An aspartate juts from a helix of the target, offering its negatively charged side chain to any hydrogen-bond donor within reach. The target is a DUF3303 domain-containing protein from Alphaproteobacteria, possibly shown as just one domain, and the binder is a nanobody. Every structure and binding outcome here is a computational prediction, and none comes from an assay.

The target sequence: MLFHVTHTHDYQTCMAHREEARNEFNDGFTKAAAANKVQILATYNNRGRHTRIWILEAPDYHAVDKALEPILKFGNYDIMPVSAM

The starting nanobody: QVQLVESGGGLVQAGGSLRLSCAASGSIFSIQEMGWYRQAPGKQREVVATSLYAGSTYYADSVKGRFTISRDNDKNTVDLQMNNLKPEDTADYYCRALVEFRDGIGLAYWGQGTQVTVSS

Modelled complex:
Amino acid sequence: MLFHVTHTHDYQTCMAHREEARNEFNDGFTKAAAANKVQILATYNNRGRHTRIWILEAPDYHAVDKALEPILKFGNYDIMPVSAM
Amino acid sequence: QVQLVESGGGLVQAGGSLRLSCAASGSIFSIQEMGWYRQAPGKQREVVATSLYAGSTYYADSVKGRFTISRDNDKNTVDLQMNNLKPEDTADYYCRALVEFRDGIGLAYWGQGTQVTVSS
């Protein structure tokens, strides 16, 4: 199943200039994704909106939710099932 | 454009070893994740091992202690040392990289695969 997932955060908690937090965010998600059979197909940023977008392939919503668990502390997430056209 | 080229597959007896190599080329700002997946006939593709952005690694439980992933950031290569091979390791092995470009876009790329056959 394909998912469009949006991460958003507050400007005060932005990781853009905080190398250790950025590394924890990126490695936390990619490791948990691998462990839960979630593949990251694409990543997009909108820095002005403090937003990261992922396109994911995963077996179900539960797998995506589990992959996000290590990074829930970094912001808010919107998980949307999608289909390719 | 980014290309991944795998090498090192082949036929080996159980208990033997193989080393797979994958090289990424193209316009690359950084590689967020680079690793190996495999697919046996009639089965879903599964992760084998990955080298993550900050240098940590992930291994599937079925290969822990037998397989070692290593990455060369200067050459944009990832190798998989496979020791004590078993017939259940027989599969097509695919290199995958999550590549970041200067504009902040990340895209996943796959190699064409290399066959590993482990005979009993």

Numbering is sequential along each chain, with no antibody scheme. The aspartate is the target's D27. At the start, the binder's CDR2 lies against this helical face, from N23 to A35, while CDR3 runs along the target strand that begins at Q39. Each candidate is compared with the parent sequence, the best design so far.

## Candidate 1: positions 32 and 54

Could Q32L and A54Y together weaken the predicted interaction? Unlikely; they should strengthen it. In CDR2, the binder's Y54 keeps alanine's backbone hydrogen bond to the target's D27 and its packing on N23, and now lies against D27 too. In CDR1, position 32 trades a glancing contact with the target's N26 for one with T43. Neither substitution can be credited separately, and both enter the parent sequence.

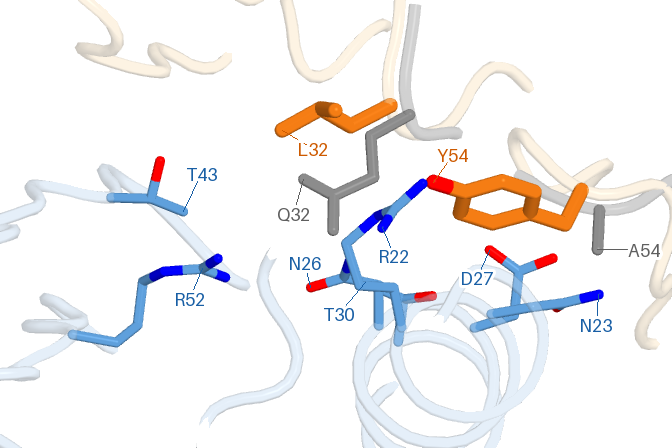
A54Y and Q32L near the target's N23, N26, D27 and T43, with old side chains gray, new ones orange and target residues blue. Dashes in these pictures mark polar contacts in a single prediction; the text counts only contacts that most of the models share.

## Candidate 2: positions 52 and 107

Is the variant with L52G and L107V predicted to improve on the parent sequence? Yes, it is an improvement. The binder's L52 rests on the target's D27, T30 and K31, whereas glycine only grazes the helix. Yet the backbones of the binder's G55 and S56 now hydrogen-bond to D27, and that of T57 to K31. Removing the leucine may let CDR2 settle closer, though CDR3 changes too: V107 only brushes the target's L41 and A42, where leucine packs on A42. Both substitutions are carried forward.

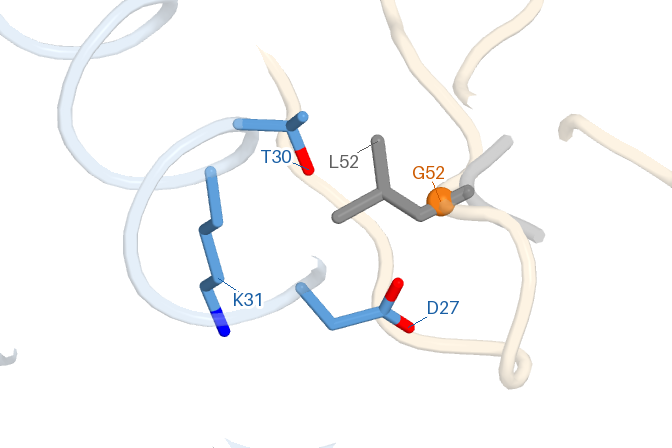
L52G beside the target's D27, T30 and K31.

## Candidate 3: positions 58 and 106

What do Y58T and G106S do to binding? They are predicted to impair it severely. The binder's Y58 covers the target's A34 and A35; threonine touches K31 and A34 instead, and neighbouring T57 loses its bond to K31. In CDR3, S106 keeps glycine's backbone bonds to the target's T43 and adds side-chain ones. Extra hydrogen bonds do not rescue this pair, which is set aside.

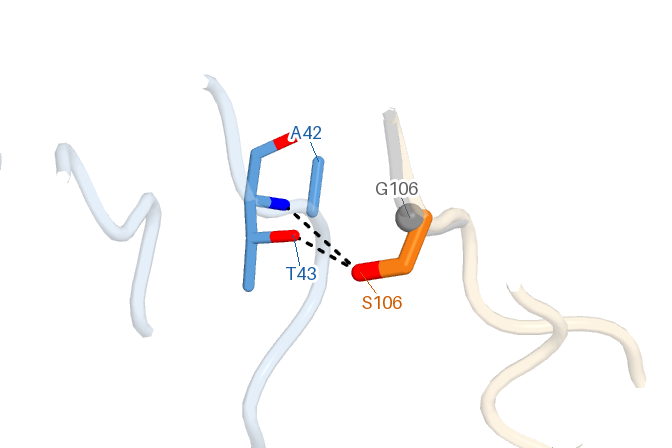
G106S with the target's A42 and T43.

## Candidate 4: positions 104 and 106

Would a variant with G104I and G106D be preferred for engaging the target? No, the parent sequence is predicted to bind far better. Its CDR3 glycines bond through their backbones, G104 to the target's N45 and G106 to T43. The variant yields no reliable bound structure, so its contacts cannot be read. A branched or charged side chain may fit poorly where the chains run so close.

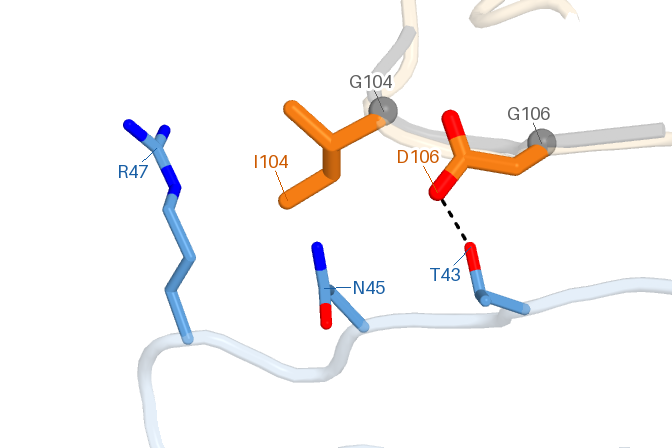
G104I and G106D near the target's T43, N45 and R47.

## Candidate 5: position 56

Could S56G weaken the interaction? Yes, it is predicted to. The binder's S56 meets the target's D27 with both backbone and hydroxyl, and packs against it. Glycine keeps only the backbone bond, and T57's bond to the target's K31 disappears. The cost could lie in the missing side-chain contact or in a more flexible loop. Serine stays.

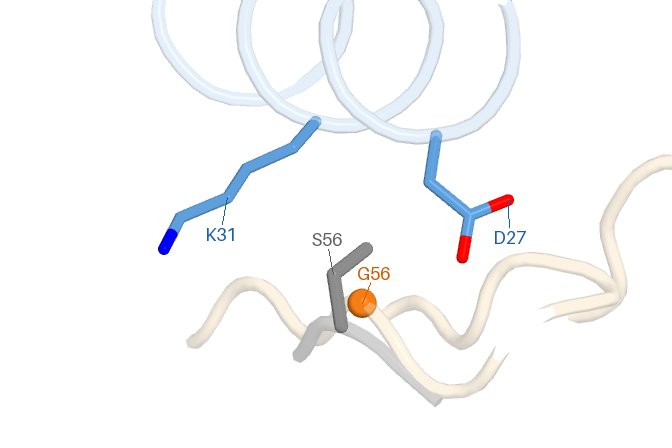
S56G beside the target's D27 and K31.

## Candidate 6: positions 98 and 104

Do L98N and G104H make a predicted improvement? No, they are a long step backward. The binder's L98 packs on the target's I40, a natural hydrophobic pairing, while polar asparagine hardly reaches it. H104 lies against the target's N45 and pairs with its backbone, but the binder's G106 loses a bond to T43. Lost hydrophobic packing and a disturbed CDR3 are both plausible causes.

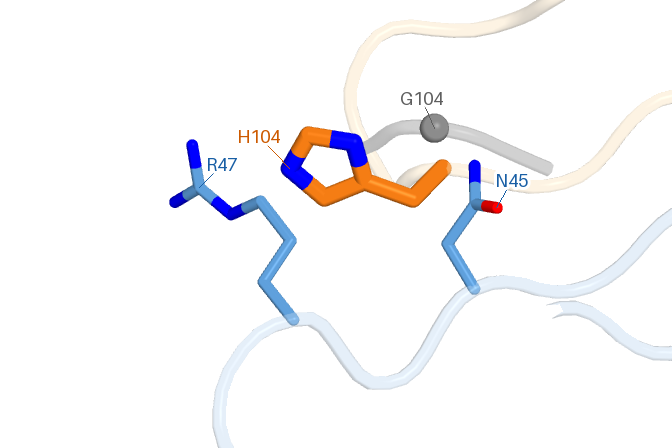
G104H near the target's N45 and R47.

## Candidate 7: positions 32 and 58

How do L32Y and Y58S affect binding? They are expected to damage it badly. In the parent sequence, the binder's L32 just brushes the target's T30, and Y58 covers A34 and A35. The variant cannot be placed with confidence. A ring might crowd position 32, or serine might leave the alanines uncovered, but no contacts are available to decide.

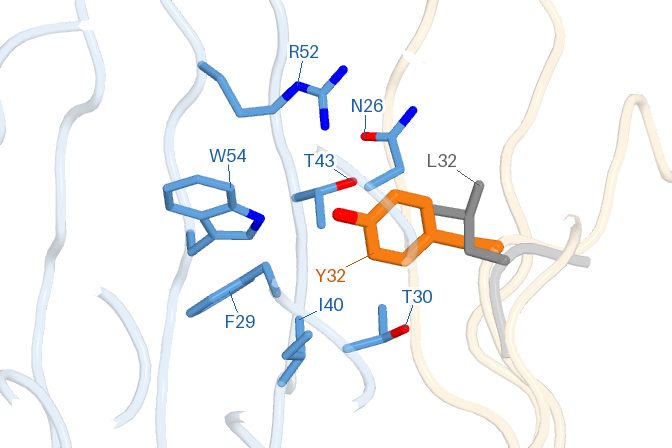
L32Y among the target's N26, F29, T30, I40 and T43.

## Candidate 8: positions 52 and 55

Would G52N with G55W be favored over the parent sequence? No, the parent is computed to bind much better. The binder's G52 skims the target's D27 and T30, and G55 gives a backbone bond to D27. No dependable complex emerges for the variant. Glycine permits tight turns and close approach, so added bulk at either position may spoil the fit of CDR2.

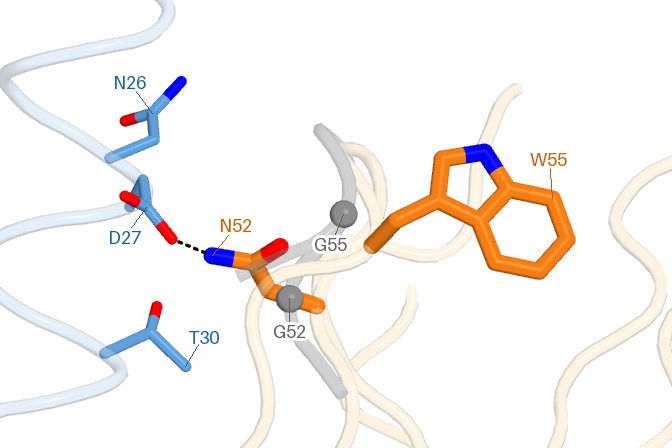
G52N and G55W near the target's N26, D27 and T30.

## Candidate 9: position 56

Might S56A weaken the interaction? Unlikely; predicted binding stays similar. Alanine gives up the hydroxyl bond to the target's D27 but keeps the backbone bond and the packing. Set beside S56G, this suggests that a small side chain matters more than the hydroxyl it carries. With no clear gain, the parent sequence keeps serine.

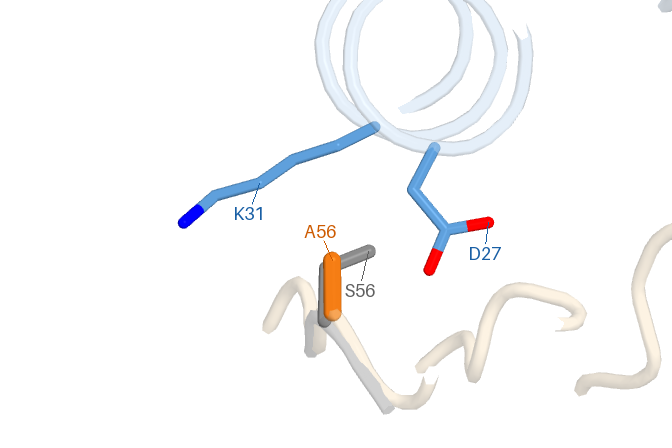
S56A beside the target's D27 and K31.

## Candidate 10: position 105

Is I105V predicted to improve on the parent sequence? No, the two are roughly equal. In CDR3, isoleucine and valine both rest on the target's Y44. Each is branched and hydrophobic, and isoleucine's extra carbon apparently adds little. I105 remains.

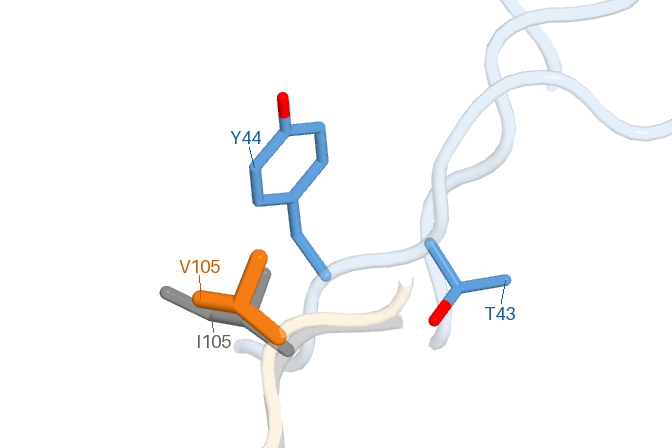
I105V with the target's T43 and Y44.

## Candidate 11: positions 33 and 54

What do E33L and Y54H do to binding? They are predicted to impair it. In CDR1, leucine packs on the target's T30 just as glutamate does, though without the charge. The binder's Y54 by now spreads over the target's R22, N23, N26 and D27; histidine loses R22 and N26 but gains a hydrogen bond to N23. These contacts do not reveal which substitution is costly, and neither is kept.

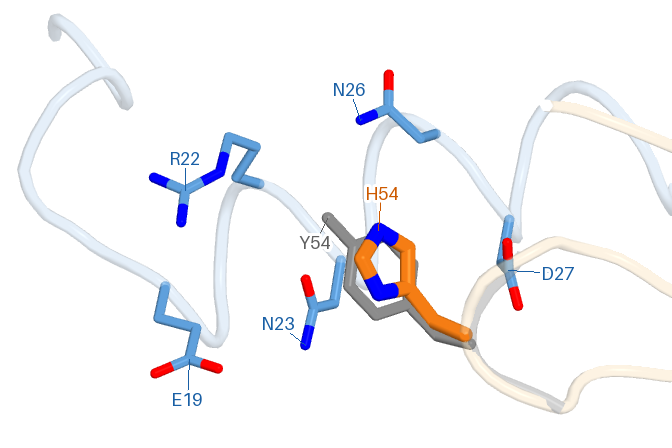
Y54H near the target's R22, N23, N26 and D27.

## Candidate 12: position 106

Would the G106T variant be preferred for engaging the target? No, the parent sequence is predicted to bind better. Threonine retains the backbone pairing with the target's T43 and adds packing and hydroxyl bonds, but loses the bond from its own backbone to T43's side chain. Here position 106 changes alone, so the cost belongs to it. Glycine probably allows a strand geometry that a side chain disturbs.

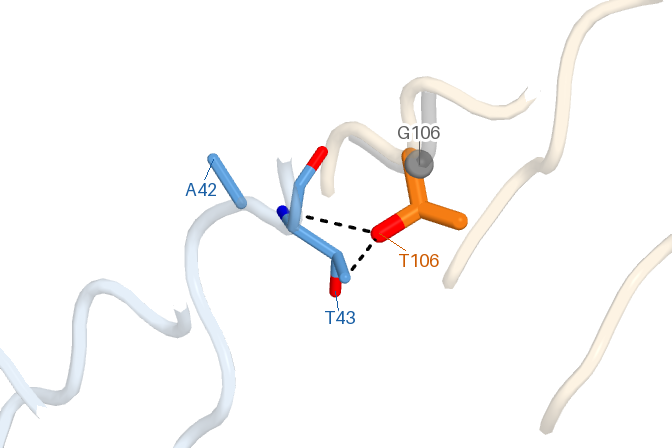
G106T with the target's A42 and T43.

## Candidate 13: positions 58 and 106

Could Y58K and G106P weaken the interaction? Yes, the predicted loss is large, and no trustworthy bound structure results. Lysine puts a charge where the binder's Y58 meets the target's nonpolar A34 and A35. Proline lacks the backbone NH that G106 can offer to the target's T43. Either could account for the result.

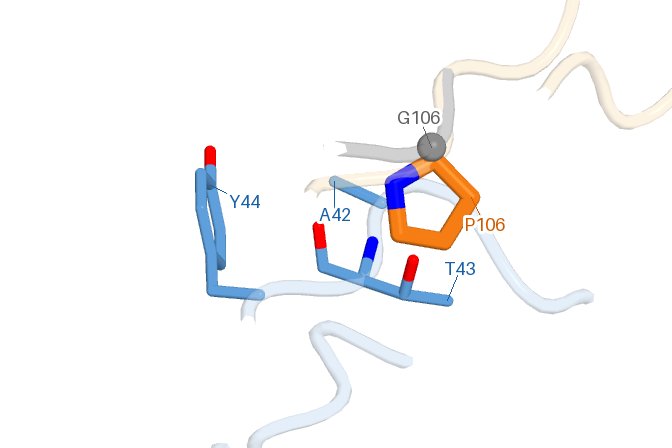
G106P, with the variant laid onto the parent's pose, beside the target's A42, T43 and Y44.

## Candidate 14: position 54

Is Y54A predicted to improve on the parent sequence? Yes, it is a step forward. Alanine gives up the ring's packing on the target's R22, N26 and D27, keeping the N23 contact and the backbone bond to D27. Meanwhile CDR3 adjusts: the binder's D103 takes over from G104 in bonding to the target's N45, and G104's backbone now bonds to T43 and Y44. Perhaps losing the ring lets the nanobody sit better along the strand. In this setting the tyrosine from candidate 1 is unnecessary, and A54 returns to the parent sequence.

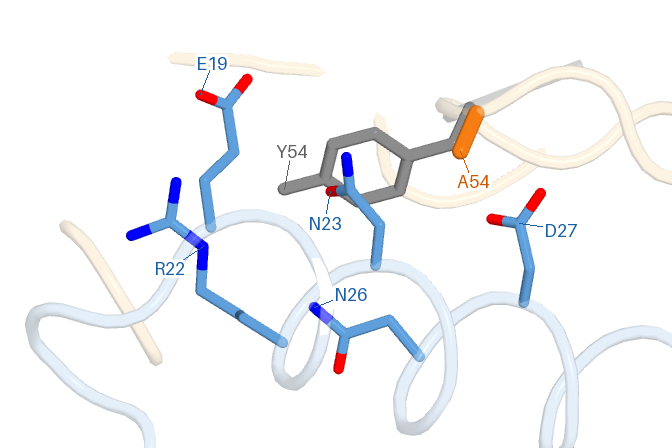
Y54A near the target's R22, N23, N26 and D27.

## Candidate 15: position 56

What does S56P do to binding? It is expected to weaken it. Proline still touches the target's D27, but with neither a backbone NH nor a hydroxyl, it makes no hydrogen bond there. The binder's G55 also lets go of D27, and CDR3 loses some of its new bonds as G104 returns to the target's N45. Since alanine is tolerated here, the missing NH or proline's rigid ring is the likely cause.

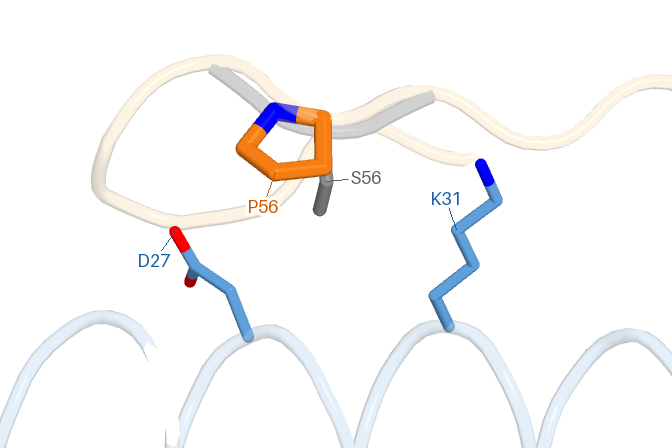
S56P beside the target's D27 and K31.

## Candidate 16: positions 54 and 58

Would a variant with A54S and Y58T be preferred? No, the parent sequence is predicted to bind far better. The binder's S54 adds a hydrogen bond to the target's N23, and T58 still touches A34 and A35. However, the backbone bonds from the binder's T57, D103 and G104 to the target's K31, N45 and Y44, respectively, are lost. Every candidate that replaces Y58 fares much worse, which suggests the ring matters, although each also carries another substitution.

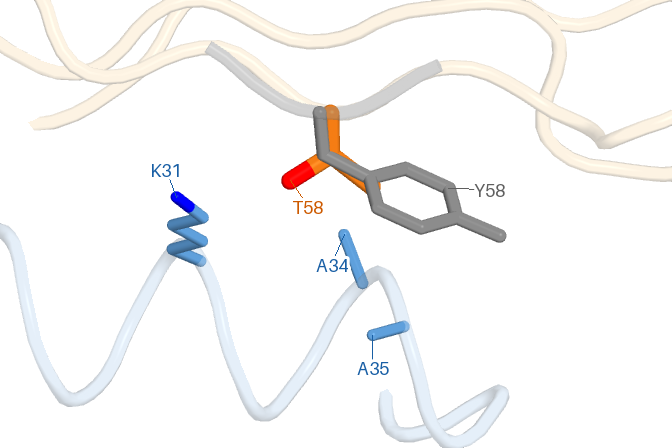
Y58T with the target's K31, A34 and A35.

## What the target asks of a binder

The best design overall is candidate 14, which differs from the start by Q32L, L52G and L107V. It is predicted to bind far better than the starting nanobody, with a confidently modelled interface.

Its sequence: QVQLVESGGGLVQAGGSLRLSCAASGSIFSILEMGWYRQAPGKQREVVATSGYAGSTYYADSVKGRFTISRDNDKNTVDLQMNNLKPEDTADYYCRALVEFRDGIGVAYWGQGTQVTVSS

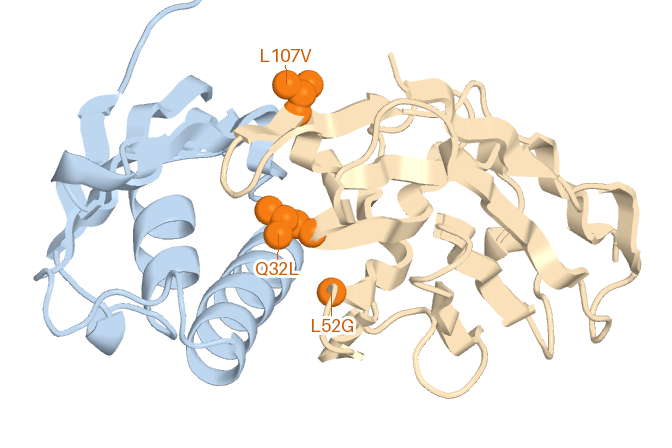
The whole final complex, with the target pale blue, the binder pale orange and the side chains that differ from the start as orange spheres.

On the helix, the predictions favor a compact CDR2 whose backbone, from Y53 through S56, hydrogen-bonds to the target's D27, with T57 bonding to K31. That means alanine at binder position 54, serine or alanine at 56, and probably glycine at 52 and 55. Paired substitutions also point to keeping tyrosine at 58 over the target's A34 and A35. From CDR1, L32 and E33 rest on the target's N26 and T30.

Along the strand, the predictions favor backbone bonds from the binder's D103, G104, G106 and A108 to the target's stretch from L41 to N45, with glycine at 106 and probably at 104. The binder's R96 bonds to the backbone of the target's I40, hydrophobic L98 covers its side chain, and either isoleucine or valine serves at 105.

The predictions argue against glycine or proline at 56, a side chain at 106, and, less directly, a small or charged residue at 58. Above all, they disfavor gaining side-chain contacts at the expense of the backbone's close fit to the helix and strand.